Scientist: The binder covers a mostly helical surface on a rhodanese-related sulfurtransferase from Endozoicomonas. The target sequence is MSASKLHYFFALFLTVLCNHLFAGELDQAKAYDKHYPEIKYQDLRKSIDAGEVFIIDVNSEQTYKQGHLPTAVSMVDEKKLEERMPFNKDYPIVVYCGGPQCTAWYKGADFAAARGYNSIRHYKGGLKDWKAQGERLSTTAN

The starting binder is a nanobody: QVQLVETGGGLVQPGGSLRLSCTASGFTLSGYFMTWYRQAPGKQRELVAVISGSGSRTNYTDSVRGRFTISRDNTKNMVYLQMNSLKPEDTAVYYCNVPWLESWGQGTQVTVSS

Predicted structure:
Amino acid sequence: MSASKLHYFFALFLTVLCNHLFAGELDQAKAYDKHYPEIKYQDLRKSIDAGEVFIIDVNSEQTYKQGHLPTAVSMVDEKKLEERMPFNKDYPIVVYCGGPQCTAWYKGADFAAARGYNSIRHYKGGLKDWKAQGERLSTTAN
Amino acid sequence: QVQLVETGGGLVQPGGSLRLSCTASGFTLSGYFMTWYRQAPGKQRELVAVISGSGSRTNYTDSVRGRFTISRDNTKNMVYLQMNSLKPEDTAVYYCNVPWLESWGQGTQVTVSS
């Protein structure tokens, strides 16, 4: 088999494999992202400034105490969190954790959905993006 | 304790149908994403279907799309997988799971054989 024929065969094979891998493969992360849409830093900042968002921090107790987004309530004590959540079930809820690779927010989003909240988004960038935007973290016990 | 229990498996001929059920004890499934996985002998566990907490969003792996239907009845605390047009390739142990929960049930065996 000549080198030119081998190169064409290899290139065609790789193209078919790439198309197959992207064609409708089920992805848990995509399902969550589609159901609980992302909120970007700019819109989150505006909502915080307007006092128009309830923010759930799903990080560990230690991480929360070391620094969290302004006004964020920890999920560590779920009973306390539930008591703090808005009476209005259409009130905007945002969940976050440490950064883009963190999936702990799935639990926070499902927690809110299970309690009837209808406007749930996630801040994918989490603590990492918040700091990268030049923002300070709060240590207030909310 | 949260426990997920899968039922409804069995032996069926190619082209046949089965309905799998998933329920939880000590836990209300309403509002939670639920998934069905399967594991064939000697293979890794693979994602089959997903359903959102309300049931408003579903998705499937390509090999079962059009043949399997995931659904839920939140009043009964149940999630289902209706499997139609079954093929020998669907032979596996089937599991339900909540994606962020690190606990697995025993599964239910589905065997498609002539």
């Amino acid at each position: 088999m000549s080198a030119s024929k081998l190169h064409y065969f290899f290139a065609l094979f790789l193209t078919v494999l790439c198309n197959h891998l992207f064609a409708g493969e089920l992805d848990q992360a995509k399902a969550y992202d589609k159901h609980y849409p992302e909120i970007k830093y700019q819109d989150l900042r505006k909502s915080i400034d307007a006092g128009e968002v309830f923010i759930i921090d799903v990080n560990s107790e230690q991480t929360y105490k070391q620094g969290h987004l302004p006004t964020a309530v920890s999920m560590v004590d779920e009973k306390k969190l539930e008591e703090r959540m808005p009476f209005n079930k259409d009130y905007p809820i945002v969940v976050y954790c440490g950064g883009p690779q963190c999936t702990a927010w799935y639990k926070g989003a499902d927690f809110a959905a299970a309690r009837g909240y209808n406007s749930i988004r996630h801040y994918k960038g989490g603590l990492k993006d918040w700091k990268a935007q030049g923002e300070r973290l709060s240590t207030t016990a909310n | 304790q949260v426990q997920l229990v899968e039922t409804g498996g069995g032996l069926v001929q190619p082209g046949g149908s089965l309905r799998l059920s998933c329920t939880a004890s000590g836990f209300t499934l309403s509002g939670y994403f639920m998934t069905w996985y399967r594991q064939a002998p000697g293979k890794q566990r693979e994602l089959v279907a997903v359903i959102s907490g309300s049931g408003s969003r579903t998705n499937y792996t390509d090999s079962v799309r059009g043949r399997f239907t995931i659904s839920r009845d939140n009043t009964k605390n149940m999630v289902y997988l209706q499997m139609n047009s079954l093929k020998p390739e669907d032979t596996a142990v089937y599991y339900c799971n909540v994606p962020w929960l690190e606990s697995w049930g025993q599964g239910t065996q589905v065997t498609v054989s002539s």

What touches what?

Colleague: Numbering runs straight along each chain, without an antibody scheme. The nanobody's CDR2 and framework cover the target's stretch from Gly24 to His35, while CDR1 and CDR3 reach part of that stretch and a helix carrying Tyr106 and Asp110. Every structure and binding verdict here is computed, not measured. Each variant is compared with the reference, the best design so far.

Scientist: Summarise the binding consequence of S30G with G31P.

Colleague: Greatly reduced binding is predicted, with no reliable docking. In the reference, these CDR1 residues only graze the target: Ser30 at Ala114, and Gly31 at Tyr36, Asp110, Ala113 and Ala114. Proline may crowd that spot or distort the loop, though the two changes can't be separated.

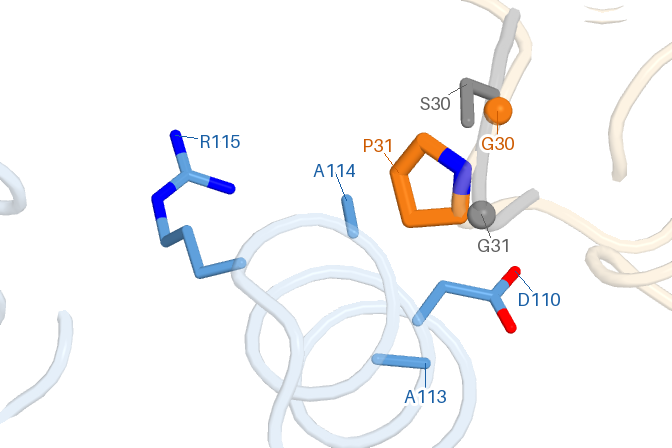
G31P and S30G, laid onto the earlier pose near target Asp110, Ala113, Ala114 and Arg115, with old side chains gray, new ones orange and target residues blue. The close-ups each come from a single predicted structure, whose polar contacts are dashed; the discussion ignores those that don't recur across predictions.

Scientist: Is binding gained or reduced with V50L and S52L?

Colleague: Neither; the prediction is about the same. In CDR2, position 50 still rests against target Leu26 and Ala31, and position 52 against His35. The larger leucines find no new partners, while binder Leu47 loses target Gln28 and binder Arg57 loses His35. The reference stays.

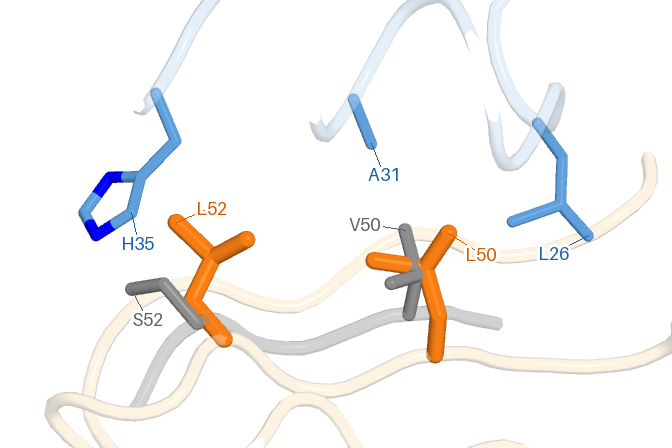
V50L and S52L beside target Leu26, Ala31 and His35.

Scientist: How do R57L and W100F affect the thermodynamic favourability of binding?

Colleague: In the model it falls sharply, and no dependable complex emerges. Arg57 in CDR2 lies against target Lys34 and His35. Trp100 in CDR3 covers target Tyr106, Lys107 and Asp110, and hydrogen-bonds to that aspartate. Phenylalanine is smaller and lacks the indole NH, a plausible cost, but the leucine could also be responsible.

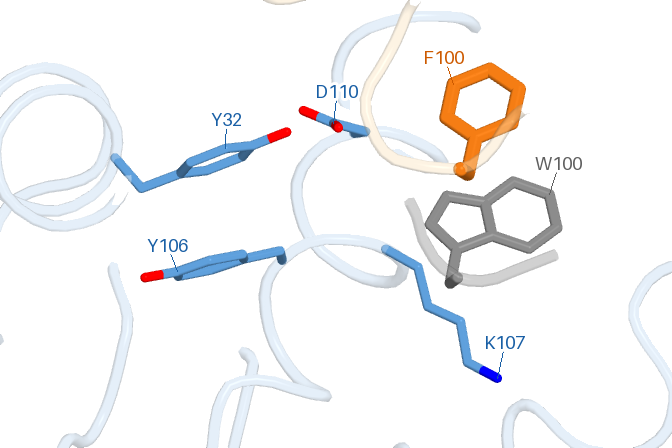
W100F with target Tyr32, Tyr106, Lys107 and Asp110.

Scientist: Sum up what S54N does to binding.

Colleague: It enhances predicted binding. Ser54 in CDR2 has no consistent partner, whereas the longer asparagine just reaches target His35. So light a touch doesn't really explain the gain. This variant becomes the reference.

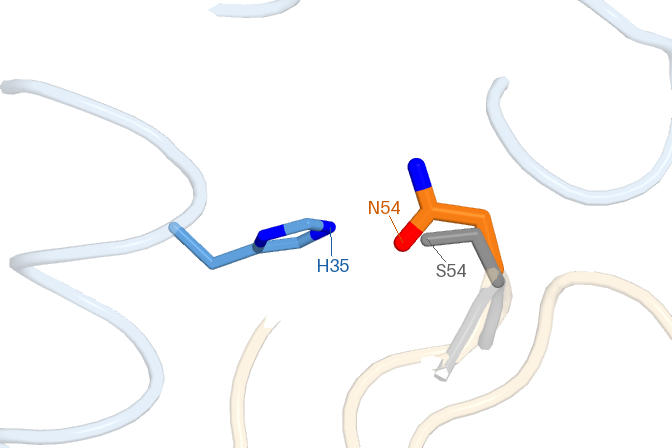
S54N near target His35.

Scientist: Gained or reduced with P99T?

Colleague: Heavily reduced, by prediction, leaving the binder's placement uncertain. Pro99 in CDR3 nestles against target Gln28 and Tyr32. Threonine brings a hydroxyl where the contact was made by carbon atoms, and burying a polar group without a partner may be the cost. We keep the reference.

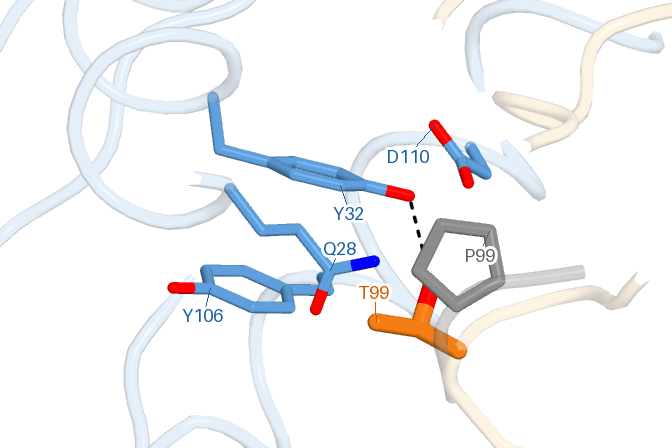
P99T among target Gln28, Tyr32, Tyr106 and Asp110.

Scientist: What happens to the favourability of binding with G31L and F33K?

Colleague: The computed favourability drops steeply, with no convincing arrangement. Gly31 sits close to the target's Asp110 helix, and Phe33, also in CDR1, lies among target Ala31, Tyr32, His35 and Tyr36. Leucine adds bulk, and lysine puts a charge into a largely aromatic site. Either could do the damage.

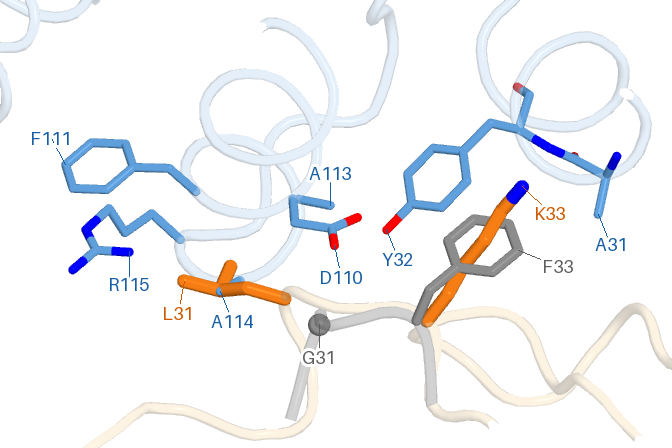
F33K and G31L, laid onto the earlier pose, with target Ala31, Tyr32, Asp110 and Ala114 among the residues drawn.

Scientist: How would you summarise T35S with N59M?

Colleague: Enhanced binding is expected. In CDR1, Thr35 only brushes target Gln28, but serine hydrogen-bonds to it. In CDR2, Asn59 meets only target Leu26, while methionine also spreads over Lys30, Ala31 and Lys34. Its flexible, nonpolar chain plausibly suits the lysines' hydrocarbon stems. Either change may contribute, and both enter the reference.

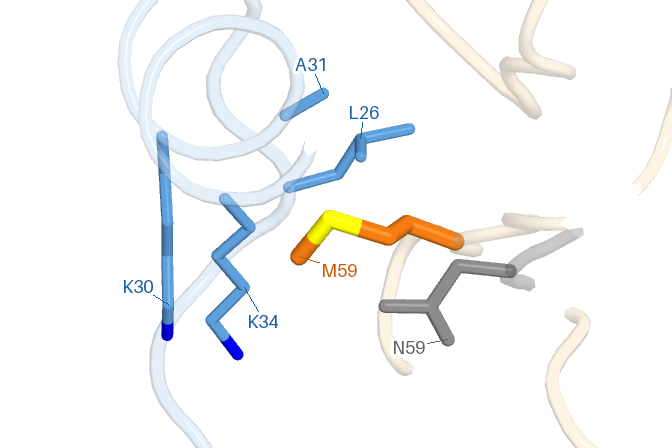
N59M against target Leu26, Lys30, Ala31 and Lys34.

Scientist: Is binding gained or reduced with G31L alone?

Colleague: Predicted binding is far weaker, and the complex is poorly defined. So this change is damaging even without F33K. Binder Gly31 skims target Asp110, Ala113 and Ala114, which suggests there is little room for a side chain, or that the loop needs glycine's backbone freedom. Glycine stays.

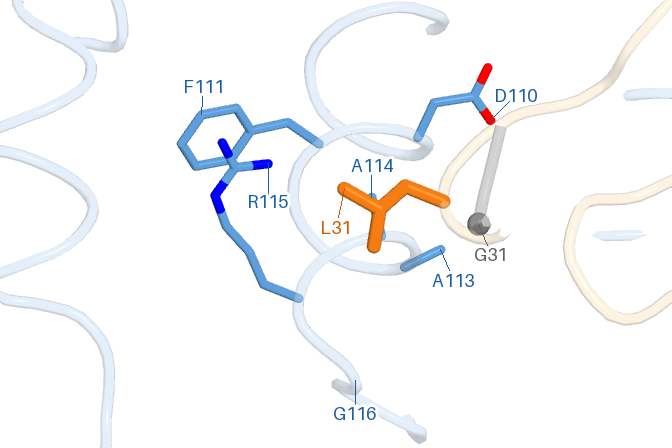
G31L, laid onto the earlier pose, beside target Asp110, Phe111 and Ala113 through Gly116.

Scientist: How is favourability affected by F33Y?

Colleague: It goes down a long way in the prediction, with no trustworthy docking. In the current reference, binder Phe33 contacts target Ala31, Tyr32, His35, Tyr36 and Asp110, and its backbone hydrogen-bonds to Asp110. Tyrosine adds only a hydroxyl, so the site seems too snug for it, or unable to satisfy it. Phenylalanine stays.

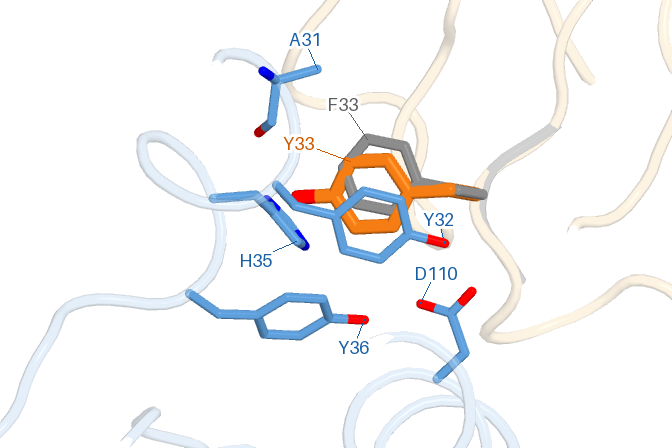
F33Y, laid onto the earlier pose, among target Ala31, Tyr32, His35, Tyr36 and Asp110.

Scientist: Summarise the effect of G31D with R57Y.

Colleague: Modelled binding is much reduced, with no settled placement. Aspartate replaces the binder's glycine close to target Asp110, risking both crowding and charge repulsion. Tyrosine replaces an arginine that now hydrogen-bonds to the backbone of target Lys34 and lies along Lys34 and His35. Given G31L, position 31 is a likely cause, so this says little about tyrosine at 57.

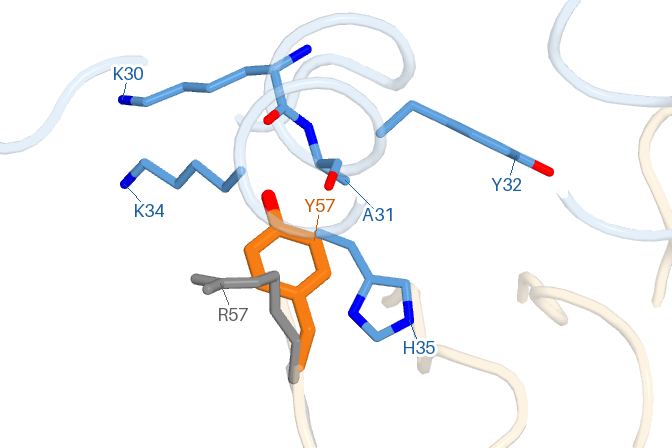
R57Y, laid onto the earlier pose, near target Lys30, Ala31, Tyr32, Lys34 and His35.

Scientist: Do Y32F and F33V together gain or lose binding?

Colleague: They are predicted to lose a great deal, and the model can't place the binder with assurance. The binder's own Tyr32, in CDR1, leans on target Asp110 and Ala114, and Y32F removes its hydroxyl. Valine at 33 probably leaves the ring's site underfilled. Neither change is isolated, and neither is kept.

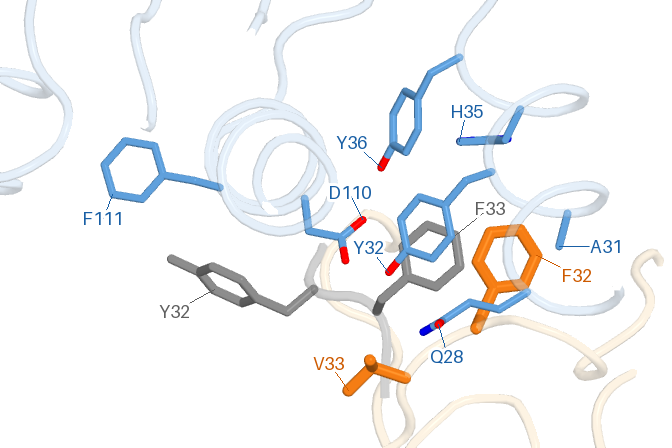
F33V and Y32F with target Gln28, Ala31, Tyr32, His35, Tyr36, Asp110 and Phe111.

Scientist: How does R57T affect the favourability of binding?

Colleague: The computed favourability goes up. Threonine keeps the contacts with target Lys34 and His35, trading arginine's hydrogen bond to the Lys34 backbone for one to His35. A short side chain may give up less freedom on binding, and it removes a positive charge beside the lysine. This is the new reference.

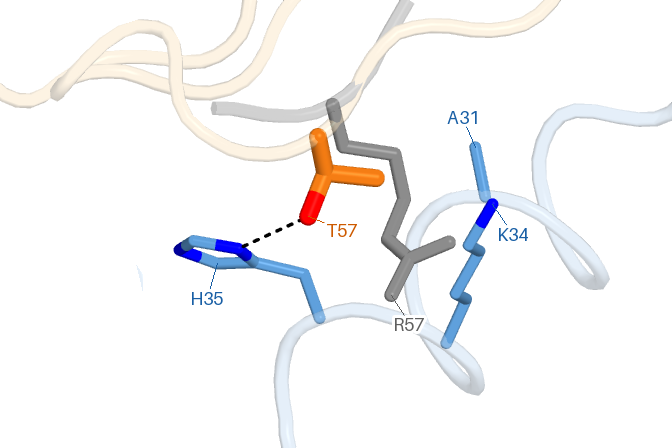
R57T beside target Ala31, Lys34 and His35.

Scientist: And the binding consequence of T57Q?

Colleague: Reduced binding is predicted. Glutamine touches the same target residues, Lys34 and His35, keeps a hydrogen bond to His35 and adds one to its backbone. The contacts therefore don't explain the loss, though pinning down a longer chain may cost more than the bond returns. Threonine stays.

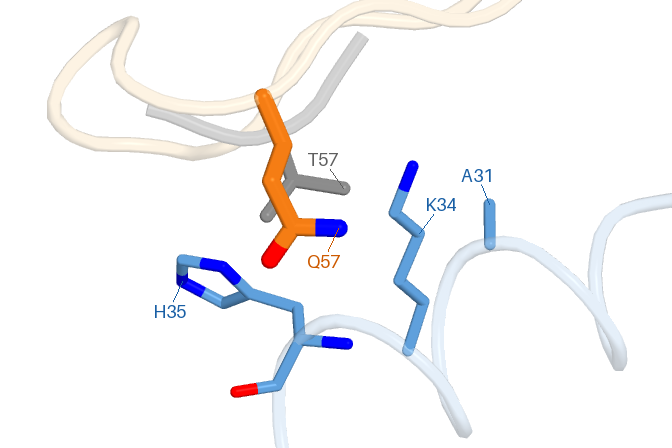
T57Q beside target Ala31, Lys34 and His35.

Scientist: Is binding gained or reduced with M34T and P99V?

Colleague: Gained, according to the model. Binder position 34, in CDR1, has no regular target contact before or after. Val99 keeps proline's contacts with target Gln28 and Tyr32 and adds Tyr106, although binder Phe33 loses its backbone hydrogen bond to Asp110. Valine is shaped like threonine but has no hydroxyl, which fits a preference for a nonpolar residue at 99. Still, M34T could help indirectly, so the credit goes to the pair, and both join the reference.

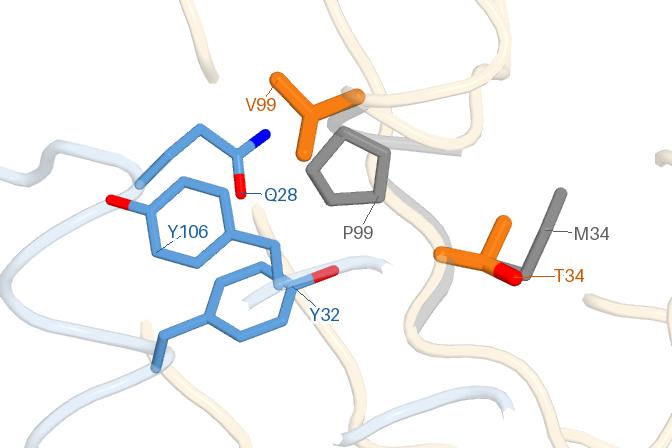
P99V and M34T with target Gln28, Tyr32 and Tyr106.

Scientist: What does F33L do to favourability?

Colleague: It goes down in the prediction. Of the ring's partners, target Ala31, Tyr32, His35 and Tyr36, leucine keeps only Tyr32. Elsewhere, binder Ser35 loses its hydrogen bond to target Gln28, Val99 loses Gln28, and Trp100 loses Tyr106. The ring apparently helps seat the surrounding interface, so it stays.

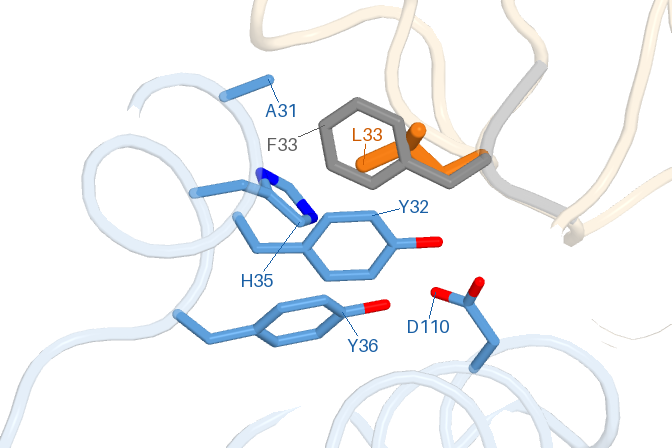
F33L among target Ala31, Tyr32, His35, Tyr36 and Asp110.

Scientist: Which design comes out best overall?

Colleague: The one carrying M34T, T35S, S54N, R57T, N59M and P99V. It is predicted to bind far better than the start, with a confidently modelled interface. Its sequence is QVQLVETGGGLVQPGGSLRLSCTASGFTLSGYFTSWYRQAPGKQRELVAVISGNGSTTMYTDSVRGRFTISRDNTKNMVYLQMNSLKPEDTAVYYCNVVWLESWGQGTQVTVSS

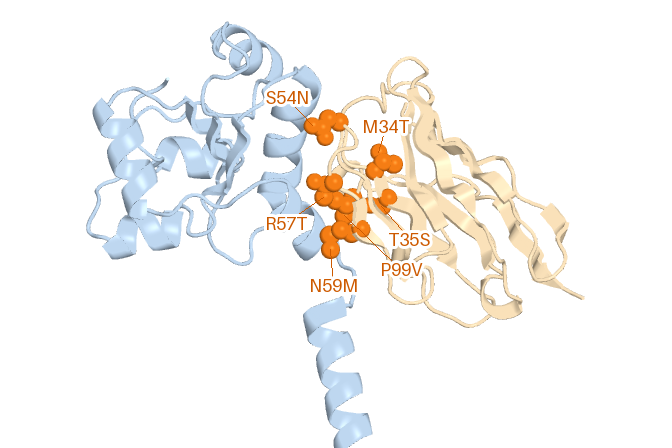
The whole final complex, with the target pale blue, the binder pale orange and side chains that differ from the start as orange spheres.

Scientist: So what does this target want from a binder?

Colleague: The predictions favor glycine at binder position 31, close against the Asp110 helix, and phenylalanine at 33, among target Ala31, Tyr32, His35 and Tyr36. Binder Tyr32 and Trp100 also lie on that helix, with Trp100 hydrogen-bonding to Asp110, though neither is varied alone. Binder Ser35 and Tyr37 supply hydrogen bonds to target Gln28, while Leu47, Val50 and Met59 give nonpolar cover around target Leu26. Near target His35, the model prefers short polar residues, threonine at 57 and asparagine at 54. Position 99 appears to suit a compact nonpolar side chain.

The predictions argue against bulk at 31, a hydroxyl or a smaller side chain at 33, threonine at 99 and long side chains at 57, and they show no reward for enlarging 50 and 52 together.